Researcher: The target is a leucine-rich repeat-containing protein from Legionella pneumophila.

Target sequence: MITTEILNIKNELIKRINTCSTQSDSRLDLSSLDLDRLSIDGLIETMQKIPKSVTTLNLSDNGLYQLGTEHLAAALTRLPKASPRLI

Starting nanobody: QVQLQESGGGLVQAGGSLRLSCAASGSSIENAVLGWYRQAPGKQREFVAISGNVGTDYAGSVKGRFTISRDNAKNTVYLQMNSLEPEDTAVYYCNVFQKKRDYWGQGTQVTVSA

This is the structural model for those sequences.
């Protein structure tokens, strides 16, 4: 069941990723979006949408340390091509 | 600046369909993130649909029944609403997000009678 909070997070992700893609930015800031509330599948889906032009990805302040290393690694392996620098 | 004008709302019986239109002026919506939100009396505005170059998503309560689309030549956003239910009764707002700013229309009323 998707709550209003989850939908708000997903919508903000679409906005930030779309802006990054449209402007061909090499830096994508996804900080402070409560990404730890997403399911693992939702986080994986998000990583797959990140443009290949991104070389610096800011994921700070999302509570991701609470997911454990296996779940976080599973999501990060779904980044498109070259691994961006993670903040 | 982007100005938005919604149209196409009205009264419809349950099970019916409506298509909402949102004409944009002032800037092209081609690369914008487009959205529809709604607000029923006494409730907070809630998300309905969003569409950008990187994806499209819907609220669970409308998925499969509603479709957001755009016509870049007409600079217009659409919401096709099928299988309408009384719970869909609300004021519907068009949203355009562009250059880090949100633009909103004034809303159009949709009323679904049993």
């Amino acid at each position: 069941m998707i709550t209003t909070e989850i939908l708000n997070i997903k919508n903000e992700l679409i906005k930030r990723i779309n802006t990054c893609s449209t402007q061909s930015d090499s830096r994508l800031d996804l900080s402070s979006l409560d990404l730890d509330r997403l399911s693992i599948d939702g986080l994986i889906e998000t990583m797959q949408k990140i443009p290949k032009s991104v070389t610096t990805l800011n994921l700070s302040d999302n509570g991701l340390y609470q997911l454990g290393t296996e779940h976080l690694a599973a999501a990060l392996t779904r980044l498109p091509k070259a691994s961006p620098r993670l903040i | 600046q982007v100005q938005l004008q919604e149209s196409g709302g009205g009264l419809v019986q349950a099970g019916g369909s409506l298509r909402l239109s949102c004409a944009a002026s002032g800037s092209s919506i081609e690369n914008a993130v487009l959205g529809w939100y709604r607000q029923a009396p006494g409730k907070q505005r809630e998300f309905v649909a969003i569409s950008g170059n990187v994806g499209t998503d819907y609220a669970g309560s409308v998925k499969g029944r509603f479709t957001i689309s755009r016509d870049n030549a007409k600079n217009t956003v659409y919401l096709q609403m099928n299988s309408l239910e009384p719970e869909d009764t609300a004021v519907y707002y068009c949203n355009v997000f562009q250059k880090k700013r949100d633009y909103w229309g004034q809303g159009t009323q949709v009323t679904v009678s049993a």

Modeller: Every structure and binding outcome here comes from computation rather than experiment.

Researcher: Numbering sequentially along each chain, take Lys100Tyr in the nanobody's CDR3. The lysine only grazes the target's Thr19. Does this substitution favour or disfavour binding?

Modeller: It strongly favours predicted binding, and the mutant becomes the template, the design that further substitutions build on. Tyr100 packs against Thr19 and hydrogen-bonds to the target's Asp25 and Cys20 backbone. The ring probably supplies a broad packing surface while holding its hydroxyl near polar partners. Elsewhere, a backbone hydrogen bond to the target's Asn18 passes from the nanobody's Asn31 to its Val54, which loses contact with the target's Ile17.

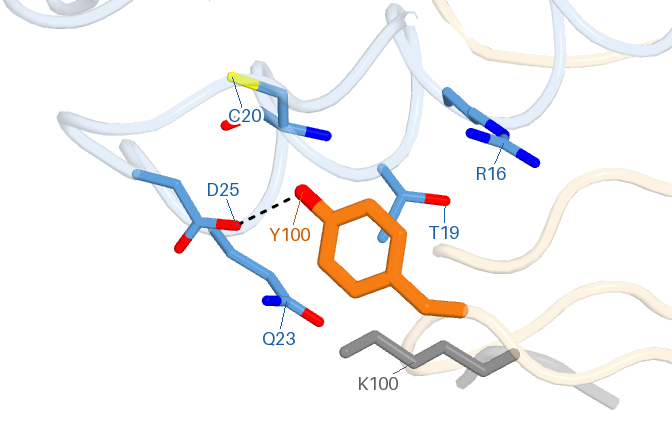
Lys100Tyr beside target Arg16, Thr19, Cys20, Gln23 and Asp25, with the old side chain gray, the new one orange and target residues blue. Here and below, any dashes link polar atoms that lie close in one sampled model; the description keeps to bonds found in a majority of the models.

Researcher: Tyr100Asn replaces that tyrosine, which touches the target's Thr19, Cys20 and Asp25. Any binding benefit?

Modeller: None, it's a large predicted liability. Asn100 keeps no stable contact with the target. Its amide can form hydrogen bonds, but is probably too short to reach the tyrosine's partners.

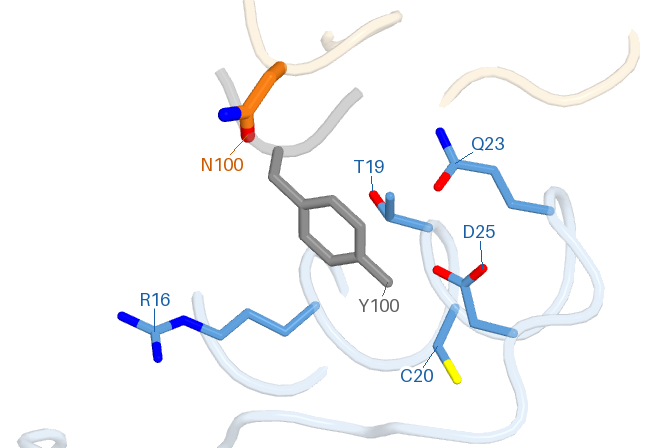
Tyr100Asn with target Arg16, Thr19, Cys20, Gln23 and Asp25.

Researcher: Next door in CDR3, Lys99 brushes the target's Thr19 and Gln23. Claim: the Lys99Phe mutant is a better binder than the template. Agree or disagree?

Modeller: Disagree; it's predicted to be about equal, so Lys99 stays. Phenylalanine touches the same residues just as lightly. An aromatic ring seems to add little where it has so little to lean on.

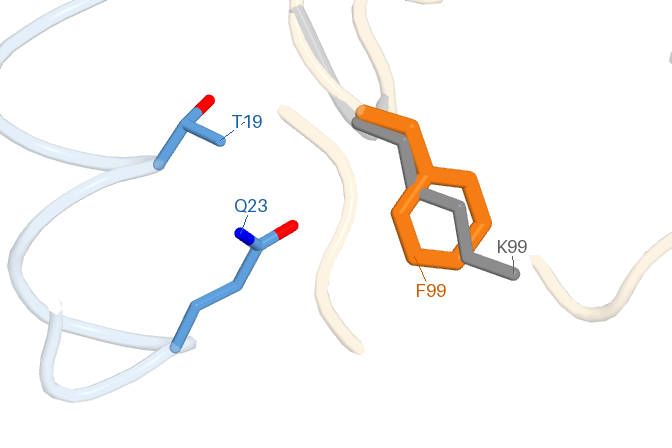
Lys99Phe near target Thr19 and Gln23.

Researcher: Now Asn31Lys with Asp102Ser. In CDR1, Asn31 rests against the target's Thr22. In CDR3, Asp102 forms a salt bridge with the target's Lys15, but also lies near its negatively charged Glu12. How does this mutant bind compared with the template?

Modeller: More weakly, in the prediction. Lys31 still rests on Thr22, while Ser102 hardly reaches Lys15. Losing the salt bridge may cost more than relieving the repulsion gains, though the two substitutions can't be judged separately.

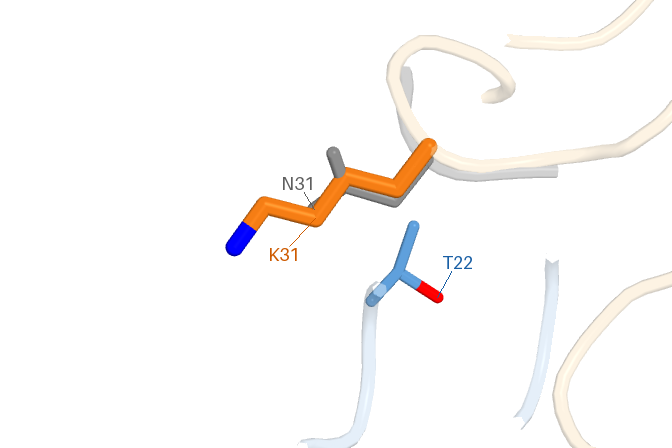
Asn31Lys beside target Thr22.

Researcher: Tyr100Arg exchanges the ring that packs on the target's Thr19, and hydrogen-bonds to Cys20 and Asp25, for a positive side chain. How does it fare?

Modeller: Far worse than the template, as modelled. Arg100 keeps the Thr19 packing and makes a salt bridge with Asp25, but the bond to the Cys20 backbone goes. Lysine also does poorly here, which suggests that length and positive charge can't replace the fit of tyrosine.

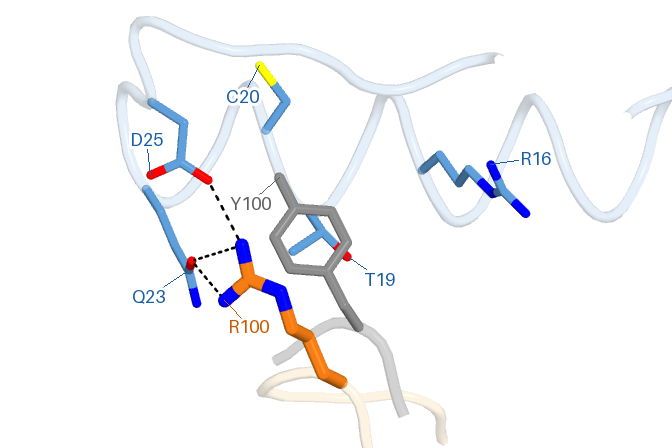
Tyr100Arg with target Arg16, Thr19, Cys20, Gln23 and Asp25.

Researcher: Phe97, in CDR3, lies against the target's Lys15. Could Phe97Glu boost binding?

Modeller: No, it likely reduces binding sharply. The mutant has no reliable modelled placement on the target, so I can't describe new contacts. Glutamate might seem a natural partner for lysine, but lysine also has a long hydrocarbon stem, and covering that with a ring may matter more.

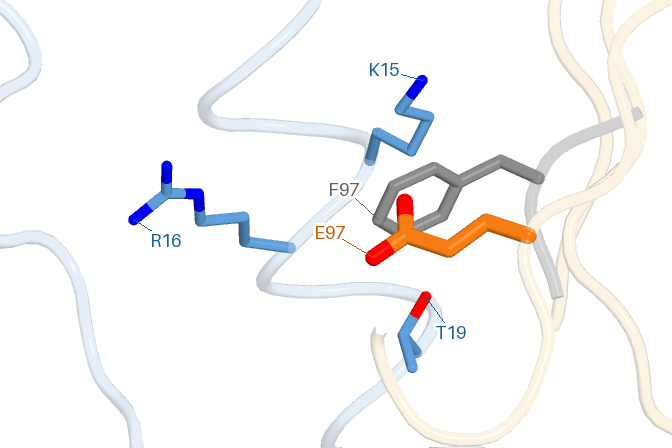
Phe97Glu with target Lys15, Arg16 and Thr19.

Researcher: Does Phe97Tyr, which adds a hydroxyl to that same ring on the target's Lys15, favour or disfavour binding?

Modeller: It favours predicted binding, and this mutant is the new template. Tyr97 packs against Lys15 as phenylalanine does, so its contacts don't explain the gain. The hydroxyl may simply suit the charged surroundings.

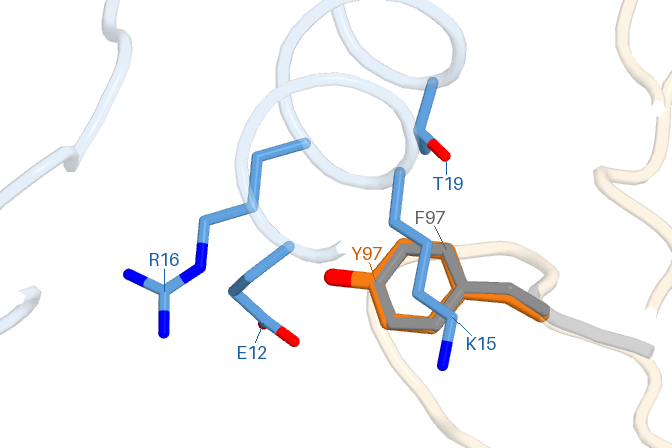
Phe97Tyr with target Glu12, Lys15, Arg16 and Thr19.

Researcher: In this template, Tyr100 packs against the target's Arg16, Thr19, Cys20 and Asp25, and retains its hydrogen bonds. Any benefit from Tyr100Asn in this setting?

Modeller: None; predicted binding again falls steeply. Asn100 finds no lasting partner, and the nanobody's Asn95 loses a hydrogen bond to the target's Lys15. Its Asn31 and Val54 pick up contacts along the target helix, but these don't compensate. Tyr97 apparently can't stand in for Tyr100.

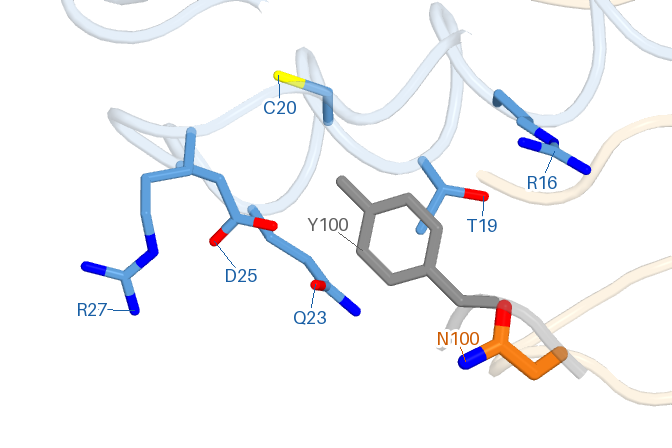
Tyr100Asn with target Arg16, Thr19, Cys20, Gln23, Asp25 and Arg27.

Researcher: Lys99Gln removes the charge from the residue skimming the target's Thr19 and Gln23. I claim it binds better than the template. Do you agree?

Modeller: No, the predictions are about level, and the template is unchanged. Gln99 skims the same residues. With charged, aromatic and neutral polar side chains all behaving alike, this position probably sits at the fringe of the interface.

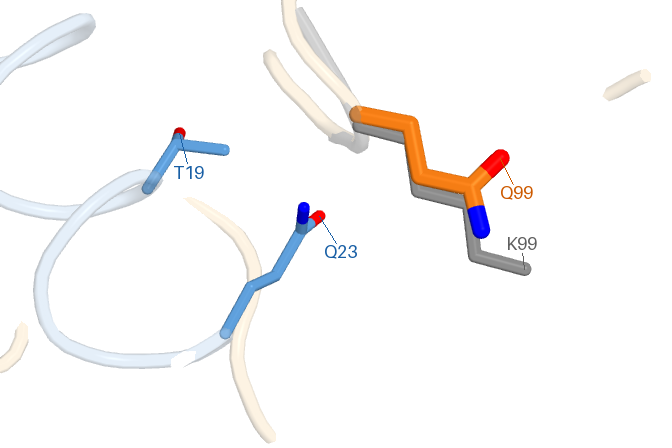
Lys99Gln near target Thr19 and Gln23.

Researcher: Tyr97Gln puts a neutral amide in place of the ring lying on the target's Lys15. Describe how that mutant binds relative to the template.

Modeller: It's predicted to bind much more weakly, and no trustworthy arrangement of the complex emerges. Since glutamine and glutamate both do badly, negative charge alone is an unlikely explanation. The missing ring is what they share.

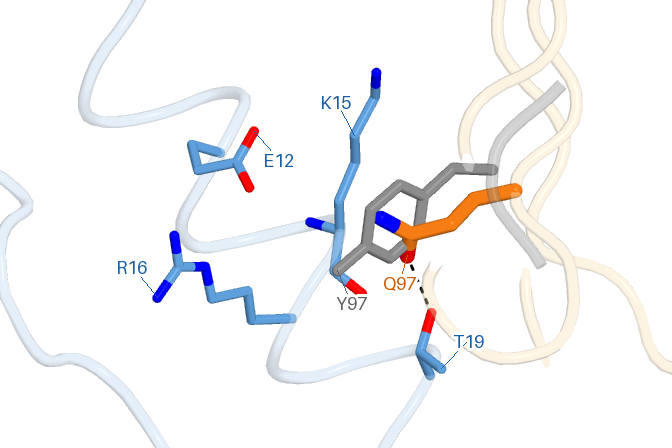
Tyr97Gln with target Glu12, Lys15, Arg16 and Thr19.

Researcher: In CDR1, Val33 nestles against the target's Lys15 and Asn18. Briefly, how does Val33Glu fare?

Modeller: Much worse than the template in the prediction, with the nanobody's position too uncertain to read contacts from. I infer that a compact nonpolar residue suits this spot, whereas a longer, charged one would have to shed water to fit. Having Lys15 nearby doesn't appear to repay that cost.

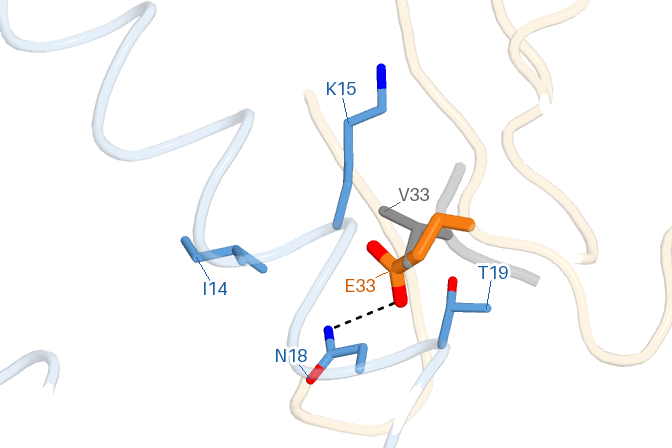
Val33Glu with target Ile14, Lys15, Asn18 and Thr19.

Researcher: Take Asn31Leu together with Ile50Asp. Asn31 touches the target's Thr22, and Ile50, in CDR2, packs against its Asn11, Ile14 and Lys15. Could the pair strengthen binding?

Modeller: No, it likely weakens binding greatly, and the modelled complex is unreliable. Pressing a charged aspartate against the nonpolar Ile14 is a plausible cause, but Leu31 may contribute too.

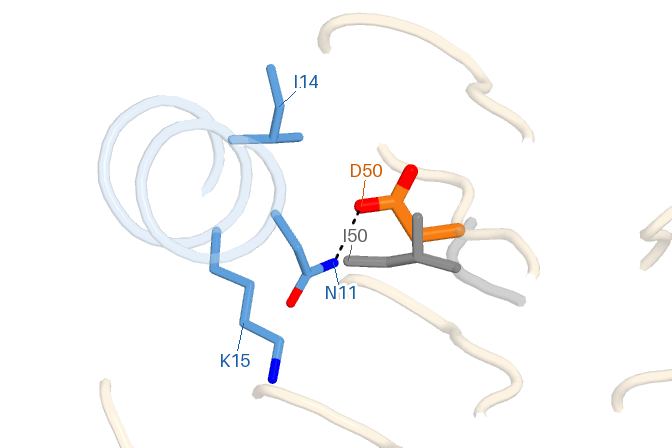
Ile50Asp with target Asn11, Ile14 and Lys15.

Researcher: Gly52Ser and Val54Phe both lie in CDR2. Gly52 has only a glancing contact with the target's Asn18, and Val54 hydrogen-bonds to that residue through the backbone. Does the combination favour or disfavour binding?

Modeller: It favours binding in the model, so it becomes the template. Phe54 packs against the target's Ile14, Ile17, Asn18 and Lys49, while Ser52 lightly touches Ile14 and Asn18. The backbone bond at position 54 goes, but the nanobody's Asn31 and Asn53 gain hydrogen bonds to Asn18. Its Ile50 loses contact with Lys15. A larger ring covering the isoleucines could explain the improvement, although neither substitution appears alone to settle the credit.

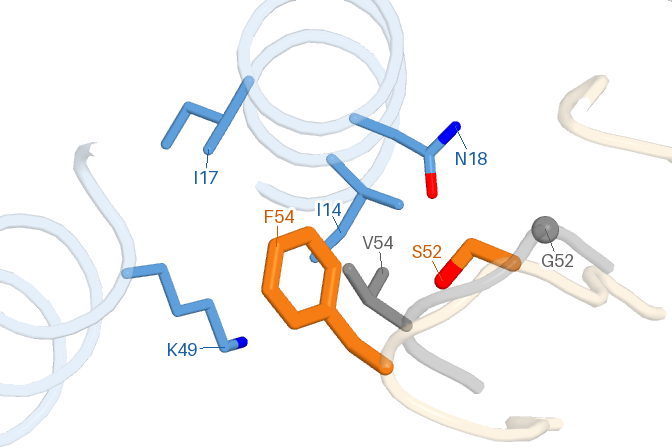
Val54Phe and Gly52Ser with target Ile14, Ile17, Asn18 and Lys49.

Researcher: Tyr100Phe removes only the hydroxyl from the residue that packs on the target's Arg16, Thr19, Cys20 and Asp25 and hydrogen-bonds to Cys20 and Asp25. Is there any benefit?

Modeller: No, it's a predicted liability. Phe100 still lies on Thr19 and Cys20, but the hydrogen bonds disappear, along with the packing on Arg16 and Asp25. The loss is milder than with asparagine or arginine in earlier templates, suggesting that both ring and hydroxyl contribute.

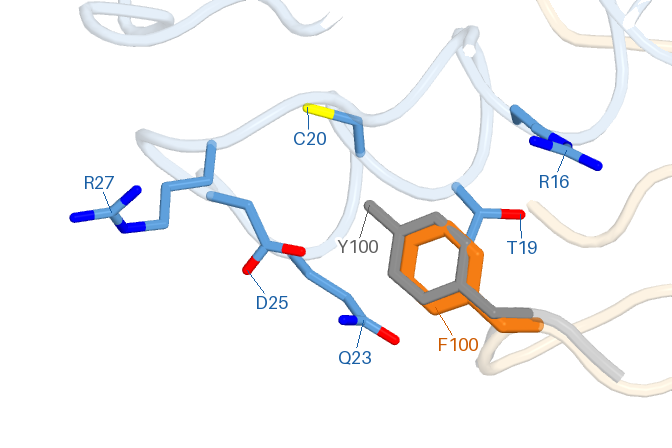
Tyr100Phe with target Arg16, Thr19, Cys20, Gln23, Asp25 and Arg27.

Researcher: Asn53, in CDR2, packs against the target's Asn18 and hydrogen-bonds to it through both backbone and side chain. Claim: Asn53Gln improves on the template. Agree or disagree?

Modeller: Disagree; computed binding is about the same, and Asn53 stays. Gln53 preserves those contacts and adds hydrogen bonds to the target's Ser21 and the Asn18 backbone. The extra bonds bring no evident gain, perhaps because they replace bonds to water and restrain a more flexible side chain.

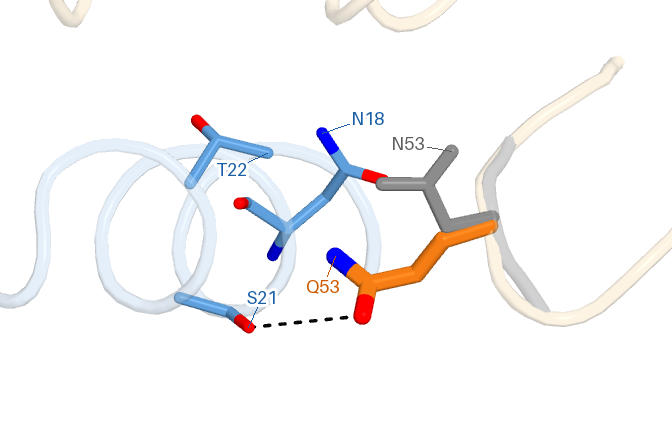
Asn53Gln with target Asn18, Ser21 and Thr22.

Researcher: Consider Ile50Ala with Lys99Met. Ile50 now packs against the target's Asn11 and Ile14, and Lys99 just reaches its Thr19 and Gln23. How does this mutant bind compared with the template?

Modeller: It's expected to bind more weakly. Ala50 loses Ile14 and scarcely meets Asn11, while Met99 packs on Gln23. The nanobody's Tyr37 gains a hydrogen bond to Asn11, and Tyr100 loses its packing on Arg16. Given how tolerant position 99 is of other residues, I suspect the gap left at position 50, though this pair can't prove it.

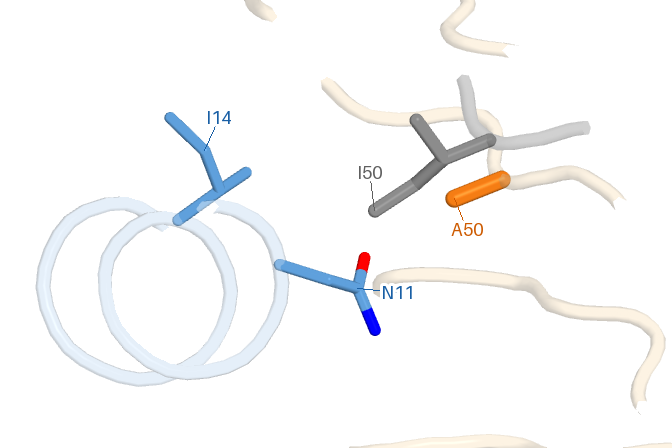
Ile50Ala with target Asn11 and Ile14.

Researcher: Which design comes out best overall?

Modeller: The template carrying Lys100Tyr, Phe97Tyr, Gly52Ser and Val54Phe. It's predicted to bind far better than the starting nanobody, with a confidently modelled interface.

Its sequence is: QVQLQESGGGLVQAGGSLRLSCAASGSSIENAVLGWYRQAPGKQREFVAISSNFGTDYAGSVKGRFTISRDNAKNTVYLQMNSLEPEDTAVYYCNVYQKYRDYWGQGTQVTVSA

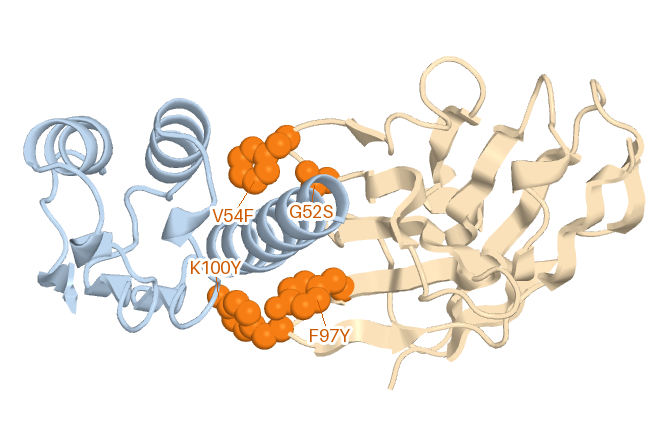
The whole final complex, with the target pale blue, the nanobody pale orange and side chains that differ from the start shown as orange spheres.

Researcher: What does this target want from a binder?

Modeller: The predictions favour aromatic and nonpolar side chains along the target helix running from Leu7 to Gln23, supported by well-placed polar groups. The clearest preferences are tyrosine at nanobody position 100, reaching the Cys20 backbone and the loop residue Asp25, and a ring at 97 over Lys15, preferably tyrosine.

They also favour keeping Val33 against Lys15 and Asn18. With less certainty, because the evidence comes from paired substitutions, they support Ile50 against Ile14, Phe54 over Ile14 and Ile17 alongside Ser52, and Asp102 opposite Lys15. The framework's Phe47 covers the target's Leu7 and Asn11, but is never varied. Position 53 accepts either amide beside Asn18, and position 99 tolerates varied chemistry.

The predictions disfavour trading packing residues for acidic or small polar ones, even next to Lys15. A new salt bridge or hydrogen bond is no assurance of better predicted binding, especially if it costs a well-fitted ring.